Reshaping a minibinder for a Streptosporangium DUF2690 protein

The target, a DUF2690 domain-containing protein from Streptosporangium: MLAGSVAMTSGPAFALDDPSGRRAAGSDAACYANPSEATCDNTDPEVSGCGKDAFTVSQAYLWHHTEGGTPTVQENAVVELRYSPHCGTNWSKVRVFDGAASVQVHLCRDGFNTCTDLYTVYGSTLAFSDQLYARNVTATAYGACCWGNGAGPAWAEVSG

The starting binder, 63 residues long: DEKEKQRLIKIIIELAKELNSLITDPEYQIPIDEEFIKDLKKMTNDDLELVIDYLKERIKEAQ

Modelled complex:
């Protein structure tokens, strides 16, 4: 049985890494049933059901900034830090009130140690990131919109 | 029951107000608006108790 013979080794972590380089993701159903970093990280807050008991912990308007970081022009858009008490998860949500725009979101946990992928949507009034389990740590929601004539986006960050 | 839900929501609003009084930057305060109430009304009473626990911890950390 040549094909069935694999050397039994306590080899290094070669079987632990996904060769595609993709980040580990939880499972939507497992997140809701047994919330943890392993089950919830990088899952969808709506598909998982965590959105059923979510509320906004903090929010801020999005502002354009100078190159030096000074806020200049406020857009009629907000970034919200969402939290599900059931799941112990956070995600970032952006709402744009004056019509569709390019929108970006992501969420970071524990400073910037763990972040969701940056998610961009064109022609939308709404976007939300994947969620991260953050019951006992600070999460930071980033939101951006409304790229204009060579200027960068309006953006903000909120934490909770 | 619905009477208990109203009681829990009232407690949550009072806790959110208390927390906001401890937060200097108004943009980092909990937005106590129609959407906040709408979100709470969708929750079970068990989930509303979890919101209470969350707010109490946030208040403790902010003091």
């Amino acid at each position: 049985m040549l094909a069935g013979s694999v050397a039994m080794t306590s080899g290094p972590a070669f079987a632990l890494d996904d060769p595609s380089g993709r980040r580990a993701a939880g499972s939507d159903a497992a997140c809701y049933a047994n919330p943890s970093e392993a089950t919830c990280d990088n899952t969808d807050p709506e598909v998982s059901g965590c959105g059923k008991d979510a509320f906004t912990v903090s929010q801020a308007y999005l502002w354009h900034h100078t190159e030096g970081g000074t806020p200049t022009v406020q857009e009629n858009a907000v970034v919200e830090l969402r939290y599900s008490p059931h799941c112990g998860t956070n995600w970032s949500k952006v709402r744009v009130f004056d019509g569709a725009a390019s929108v970006q979101v992501h969420l970071c946990r524990d400073g910037f140690n763990t972040c969701t992928d940056l998610y961009t949507v064109y022609g939308s009034t709404l976007a939300f990131s994947d969620q991260l389990y953050a019951r006992n740590v600070t999460a930071t929601a980033y939101g951006a919109c409304c790229w204009g004539n060579g200027a960068g986006p309006a953006w903000a960050e909120v934490s909770g | 029951d619905e009477k208990e839900k109203q009681r829990l929501i009232k407690i949550i609003i009072e806790l959110a107000k208390e927390l906001n009084s401890l937060i200097t930057d108004p943009e980092y305060q909990i937005p106590i608006d129609e959407e906040f109430i709408k979100d709470l009304k969708k929750m079970t009473n068990d989930d509303l108790e979890l919101v209470i626990d969350y707010l109490k911890e946030r208040i403790k950390e902010a003091q």

The site centers on the target's strand from Phe55 to Gln59, with Asp53, Arg82, Tyr83 and Pro85 nearby. The binder lays a loop along this strand and gathers its second and third helices around the target's Phe55. All structures and outcomes here are computed, not measured. Each variant is compared with its parent, the best design up to that point.

With Q29L+V51L in place, predicted binding falls sharply. The binder's loop residue Gln29 only grazes the strand, while Val51, in its third helix, rests on the target's Phe55 and Pro85. The variant has no reliable pose. Leucine may crowd position 51, but either substitution could be responsible.

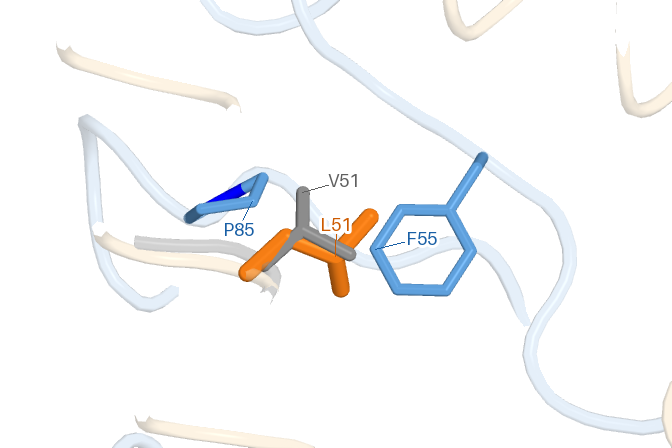
V51L overlaid on the parent's pose by the target's Phe55 and Pro85, with the old side chain gray, the new one orange and target residues blue. Here and below, any dashes link polar atoms that lie close in one sampled model; the text follows the consensus of the predictions, so the two can differ.

The binder bearing R58K is predicted to engage the target far less tightly than the parent does. Its Arg58, in the third helix, just brushes the target's Val57 and Gly160. Lysine keeps the charge yet yields no trustworthy complex, which such faint contacts do not explain.

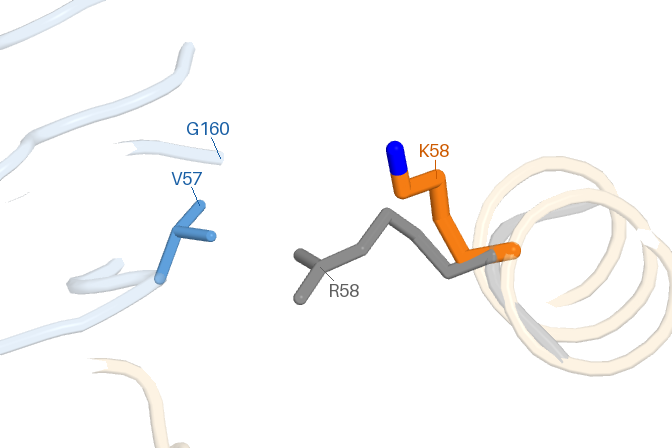
R58K overlaid on the parent's pose, near the target's Val57 and Gly160.

The K42R+L50F variant is expected to bind much less avidly than the parent. The binder's Lys42 hardly reaches the target's Lys52, whereas Leu50 leans on the target's Pro85. No dependable pose emerges, perhaps because a rigid ring fits that spot poorly, though the substitutions are not separated.

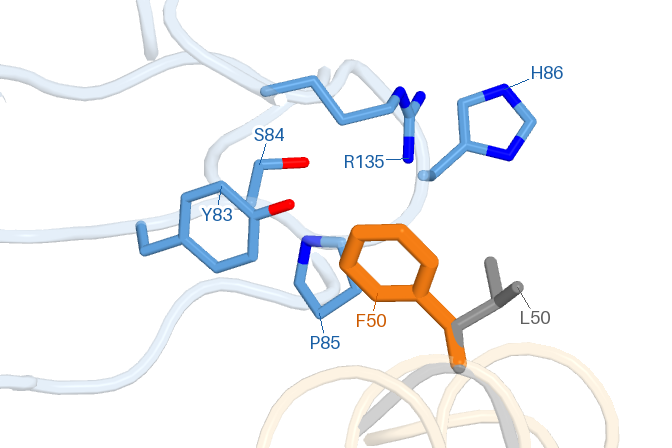
L50F overlaid on the parent's pose, by the target's Pro85 and His86.

For I30L+M43F, modelled binding is greatly diminished. The binder's Ile30 covers the target's Val57, and Met43, in the loop before the third helix, lies against the target's Asp53 and Phe55. Both replacements are hydrophobic, so losing a credible pose suggests that shape matters at one or both positions.

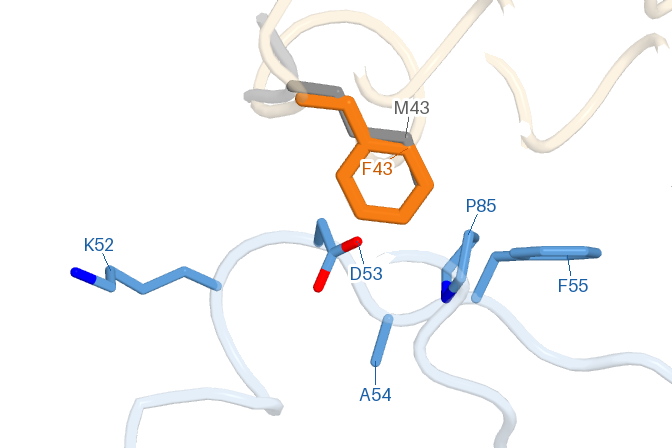
M43F overlaid on the parent's pose, by the target's Asp53, Phe55 and Pro85.

Introducing E27S+M43W+V51A+R58E greatly decreases predicted affinity. The binder's Glu27, which meets the target's Ala60, gets shorter, and position 58 reverses charge. Around the target's Phe55, one binder side chain swells and another shrinks. No convincing complex forms, and the cause cannot be singled out.

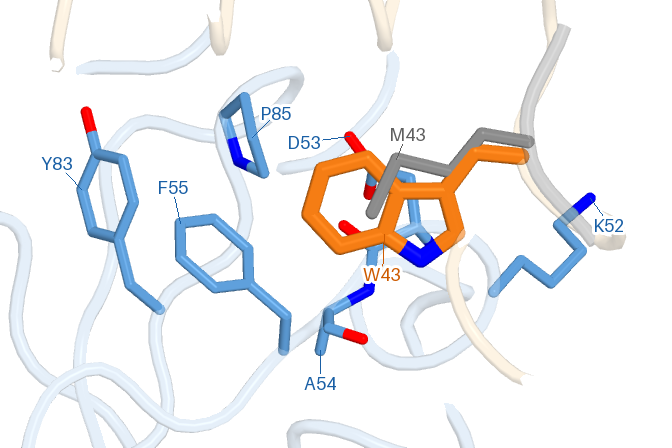
M43W overlaid on the parent's pose, by the target's Asp53, Phe55 and Tyr83.

Taken alone, Y28R is predicted to bind more tightly than the parent. The binder's loop residue Tyr28 skims the target's Val57, Ser58, Glu157 and Ser159; arginine is similarly glancing, trading Glu157 for Gly160. A positive charge might suit this acidic target, but no salt bridge appears to confirm that. This variant becomes the parent.

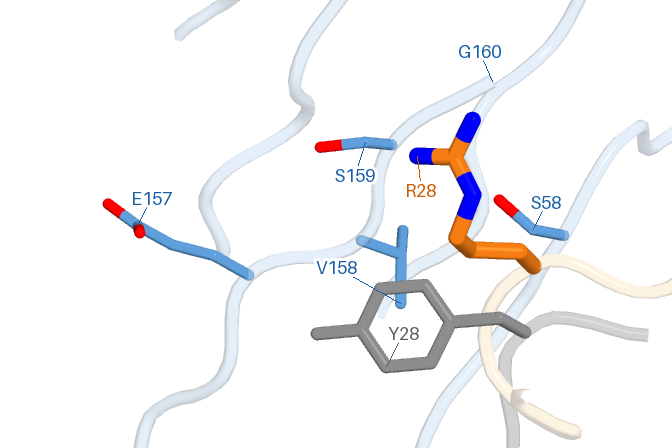
Y28R near the target's Ser58, Glu157, Ser159 and Gly160.

With D39E in place, computed binding drops steeply. Asp39, in the binder's second helix, sits against the target's Phe55 and forms a salt bridge with its Arg82. Glutamate carries the same charge but gives no reliable pose, so its extra methylene may be hard to accommodate.

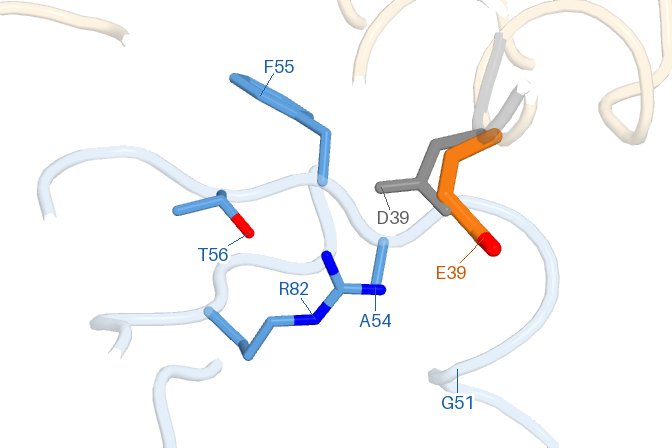
D39E overlaid on the parent's pose, by the target's Phe55 and Arg82.

The binder bearing T44P+E57W is predicted to engage the target far more tightly than the parent does. Neither original residue makes a lasting contact. Now the binder's Pro44 grazes the target's Asp53, and Trp57, in the third helix, lies on the target's Asn136 and Val137. The broad indole plausibly buries surface that glutamate leaves open, and proline may stiffen its loop. The binder's Glu27 also gains a backbone hydrogen bond to the target's Ser58. Both substitutions carry forward.

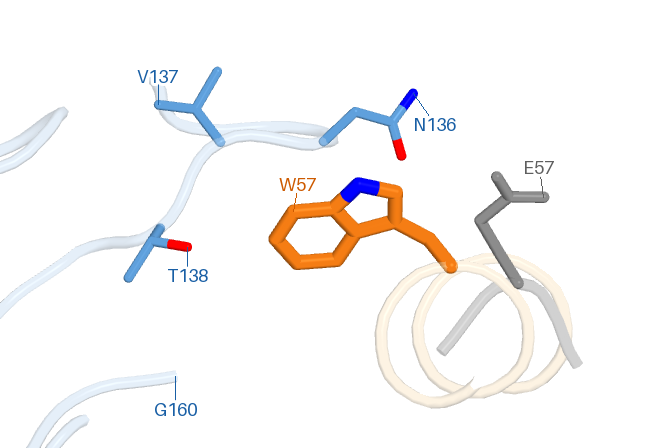
E57W beside the target's Asn136, Val137 and Thr138.

The D33E+L50F variant is expected to bind much less avidly than the parent. The binder's loop residue Asp33 has only a passing contact with the target's Gln59, and Leu50 rests on the target's Pro85. Again a variant with Phe50 finds no dependable pose, which casts suspicion on the ring without isolating it.

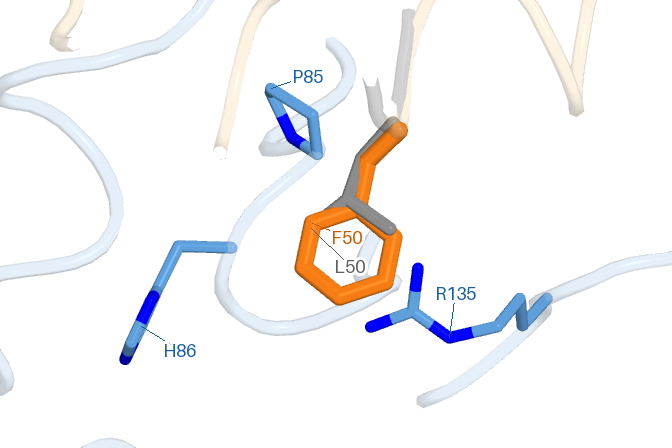
L50F overlaid on the parent's pose, by the target's Pro85, His86 and Arg135.

For E27G+I30V+F36L+D47V, modelled binding is enhanced. The binder's Gly27 gives up the target's Ala60, keeps the bond to its Ser58 and adds a backbone-to-backbone hydrogen bond with its Ser159, while the binder's Gln29 gains a backbone hydrogen bond to Ser58. Glycine's flexibility may help the loop settle. The smaller Val30 and Leu36 still cover the target's Val57 and Phe55, respectively. In the binder's third helix, Asp47 lies by the target's His86 and close to the like-charged Asp53; valine removes that likely repulsion and meets Pro85. All four carry forward, with the credit undivided.

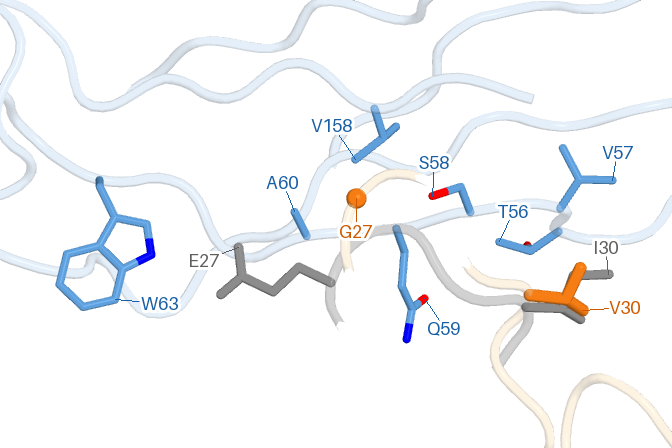
E27G and I30V along the target's Thr56 to Ala60.

Introducing K41E leaves predicted affinity about unchanged. This position in the binder's second helix has no lasting target contact with either charge, which probably explains the indifference. The parent keeps Lys41.

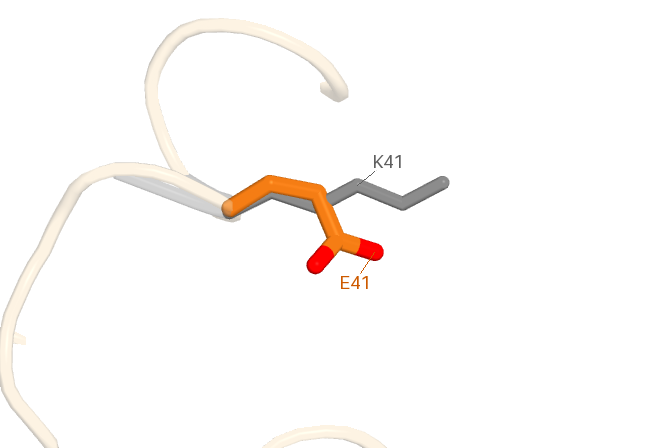
K41E, with no target residue close enough to draw.

Taken alone, R28Q is predicted to bind far less tightly than the parent. The binder's Arg28 only skims the target's Val57, Ser58 and Ser159, yet glutamine leaves no trustworthy pose. Lost charge cannot be the whole story, since neutral tyrosine supports a pose in the starting binder. The contacts offer no clear answer.

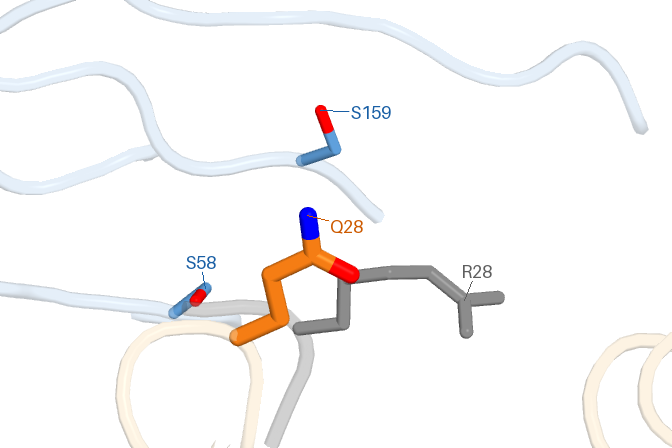
R28Q overlaid on the parent's pose, near the target's Ser58 and Ser159.

With W57E in place, computed binding falls. Restoring glutamate forfeits the contact with the target's Asn136 and Val137, and the binder's Gln29 loses its bond to the target's Ser58. This reversal isolates tryptophan's contribution and suggests that it also steadies the loop.

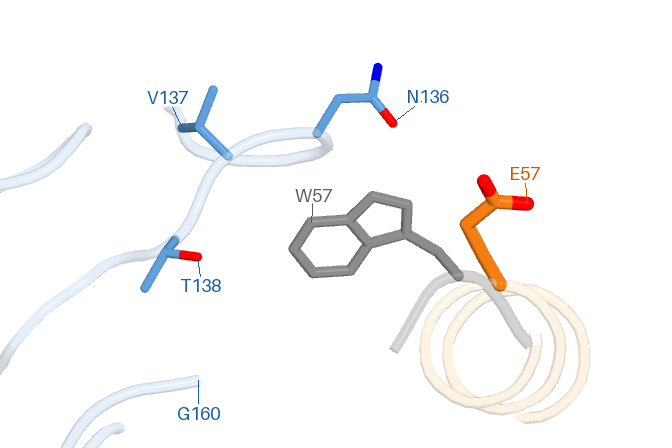
W57E near the target's Asn136 and Val137.

The binder bearing M43E+Y54K is predicted to engage the target far less tightly than the parent does. Its Met43 spans the target's Asp53, Ala54, Phe55 and Pro85, and its third-helix Tyr54 covers the target's Phe55, Val57 and Tyr83. No credible pose remains. Both substitutions put charge on a largely hydrophobic patch, which is probably costly.

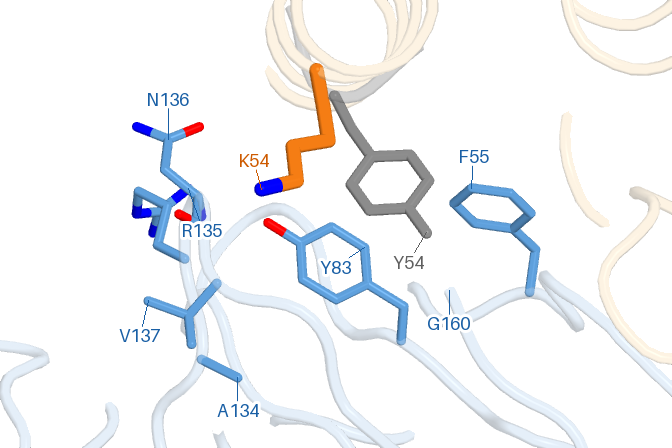
Y54K overlaid on the parent's pose, by the target's Phe55, Tyr83 and Val137.

The K42A variant is expected to bind about as well as the parent. Lys42, in the binder's second helix, brushes the target's Lys52 and Asp53, and alanine still brushes Asp53. The long side chain seems to add little, and the parent stays.

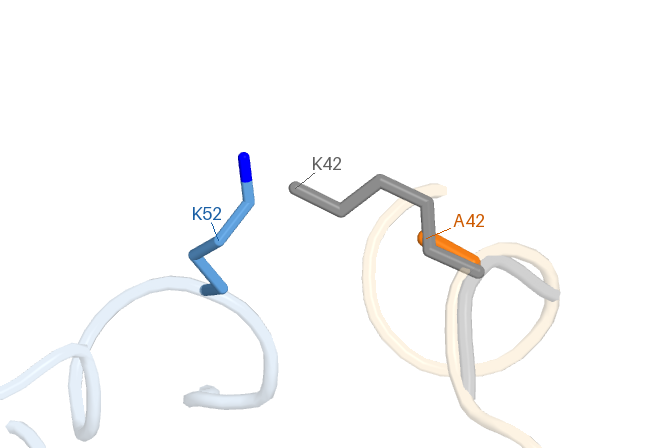
K42A near the target's Lys52.

For R28Y+Q29M+D39A+L50M, modelled binding is diminished. The binder's Tyr28 settles on the target's Ser159, and Met50 holds on to its Pro85. However, the binder's Met29 lacks the bond to the target's Ser58, Ala39 cannot pair with its Arg82, and Val30 slips off its Val57. The lost polar links may explain the decline, though a pose survives without them.

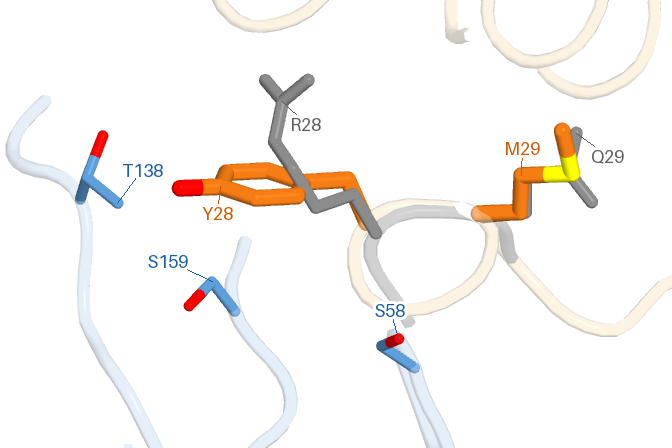
R28Y and Q29M near the target's Ser58, Thr138 and Ser159.

Introducing Y54L greatly decreases predicted affinity. The binder's Tyr54 bridges the target's Phe55, Val57 and Tyr83, and with leucine no reliable complex forms. Hydrophobicity alone seems insufficient here; the reach and flat face of the ring, or its hydroxyl, probably matter.

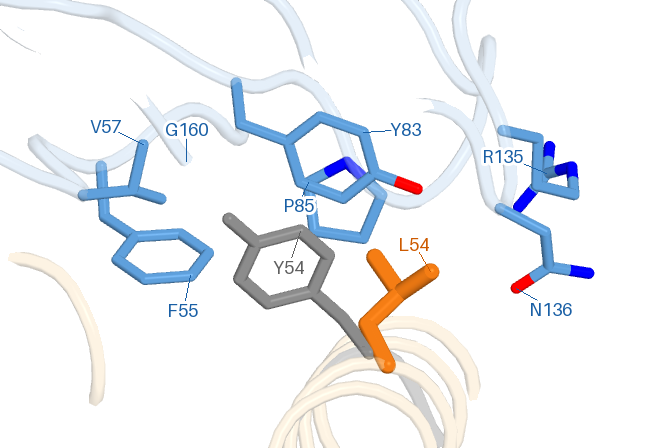
Y54L overlaid on the parent's pose, by the target's Phe55, Val57 and Tyr83.

The P26F+D33M+D39A+V47A variant is predicted to bind far less tightly than the parent. The binder's Pro26 and Asp33 only graze the strand around the target's Gln59. The alanines remove the charge that pairs with the target's Arg82 and trim the side chain on its Pro85. No dependable pose results, and since the previous Ala39 variant retains one, the other substitutions probably contribute.

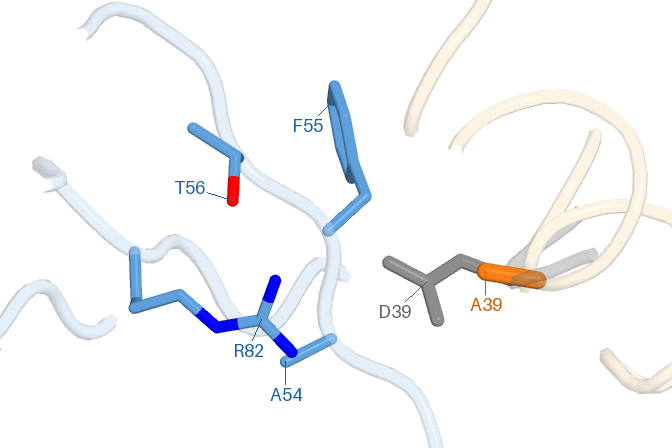
D39A overlaid on the parent's pose, by the target's Phe55 and Arg82.

With W57T in place, computed binding falls. Threonine makes no lasting contact where tryptophan covers the target's Asn136 and Val137. The binder's Gln29 and Val30 also lose their hold on the target's Ser58 and Val57. As with glutamate, a smaller polar residue seems unable to anchor this edge.

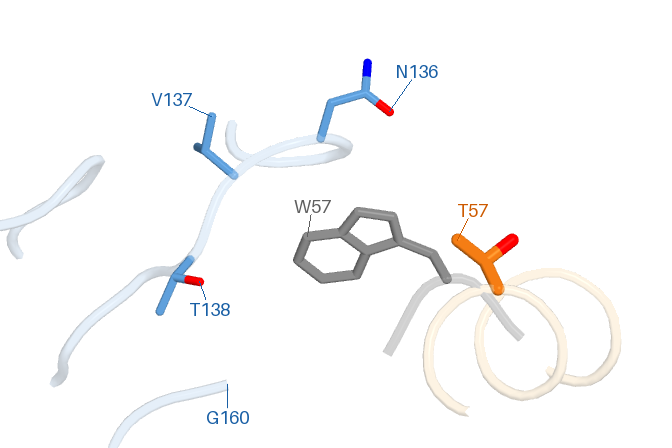
W57T near the target's Asn136 and Val137.

The best design overall carries E27G+Y28R+I30V+F36L+T44P+D47V+E57W. It has a confidently modelled interface and is predicted to bind far better than the starting binder.

Its sequence: DEKEKQRLIKIIIELAKELNSLITDPGRQVPIDEELIKDLKKMPNDVLELVIDYLKWRIKEAQ

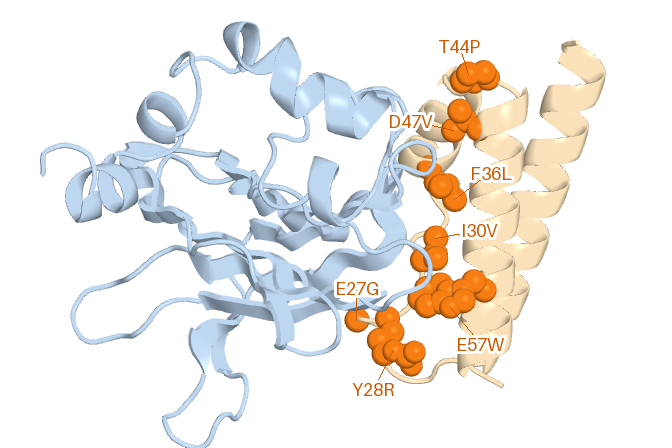
The final complex, with the target pale blue, the binder pale orange and side chains that differ from the start as orange spheres.

The predictions favor a close-fitting hydrophobic cover over the target's Phe55, Val57, Tyr83 and Pro85. The binder supplies it with aliphatic side chains at 30, 36, 47, 50 and 51, methionine at 43 and tyrosine at 54. Around that center, they favor tryptophan at binder position 57 against the target's Asn136 and Val137, and the short Asp39 opposite the target's Arg82. In the binder's loop, Gly27 and Gln29 provide backbone hydrogen bonds along the strands, and Pro31 rests on the target's Thr56, Ser58 and Gln59. Arginine is preferred at binder positions 28 and 58, for reasons the contacts leave unclear, while 41 and 42 tolerate the changes tried.

The predictions argue against lengthening the binder's Asp39, swapping its Tyr54 for leucine or putting a smaller polar residue at its position 57. Less firmly, since these changes come in combinations, they discourage aromatic rings at binder positions 43 and 50, charge on the hydrophobic patch and an acidic side chain beside the target's Asp53.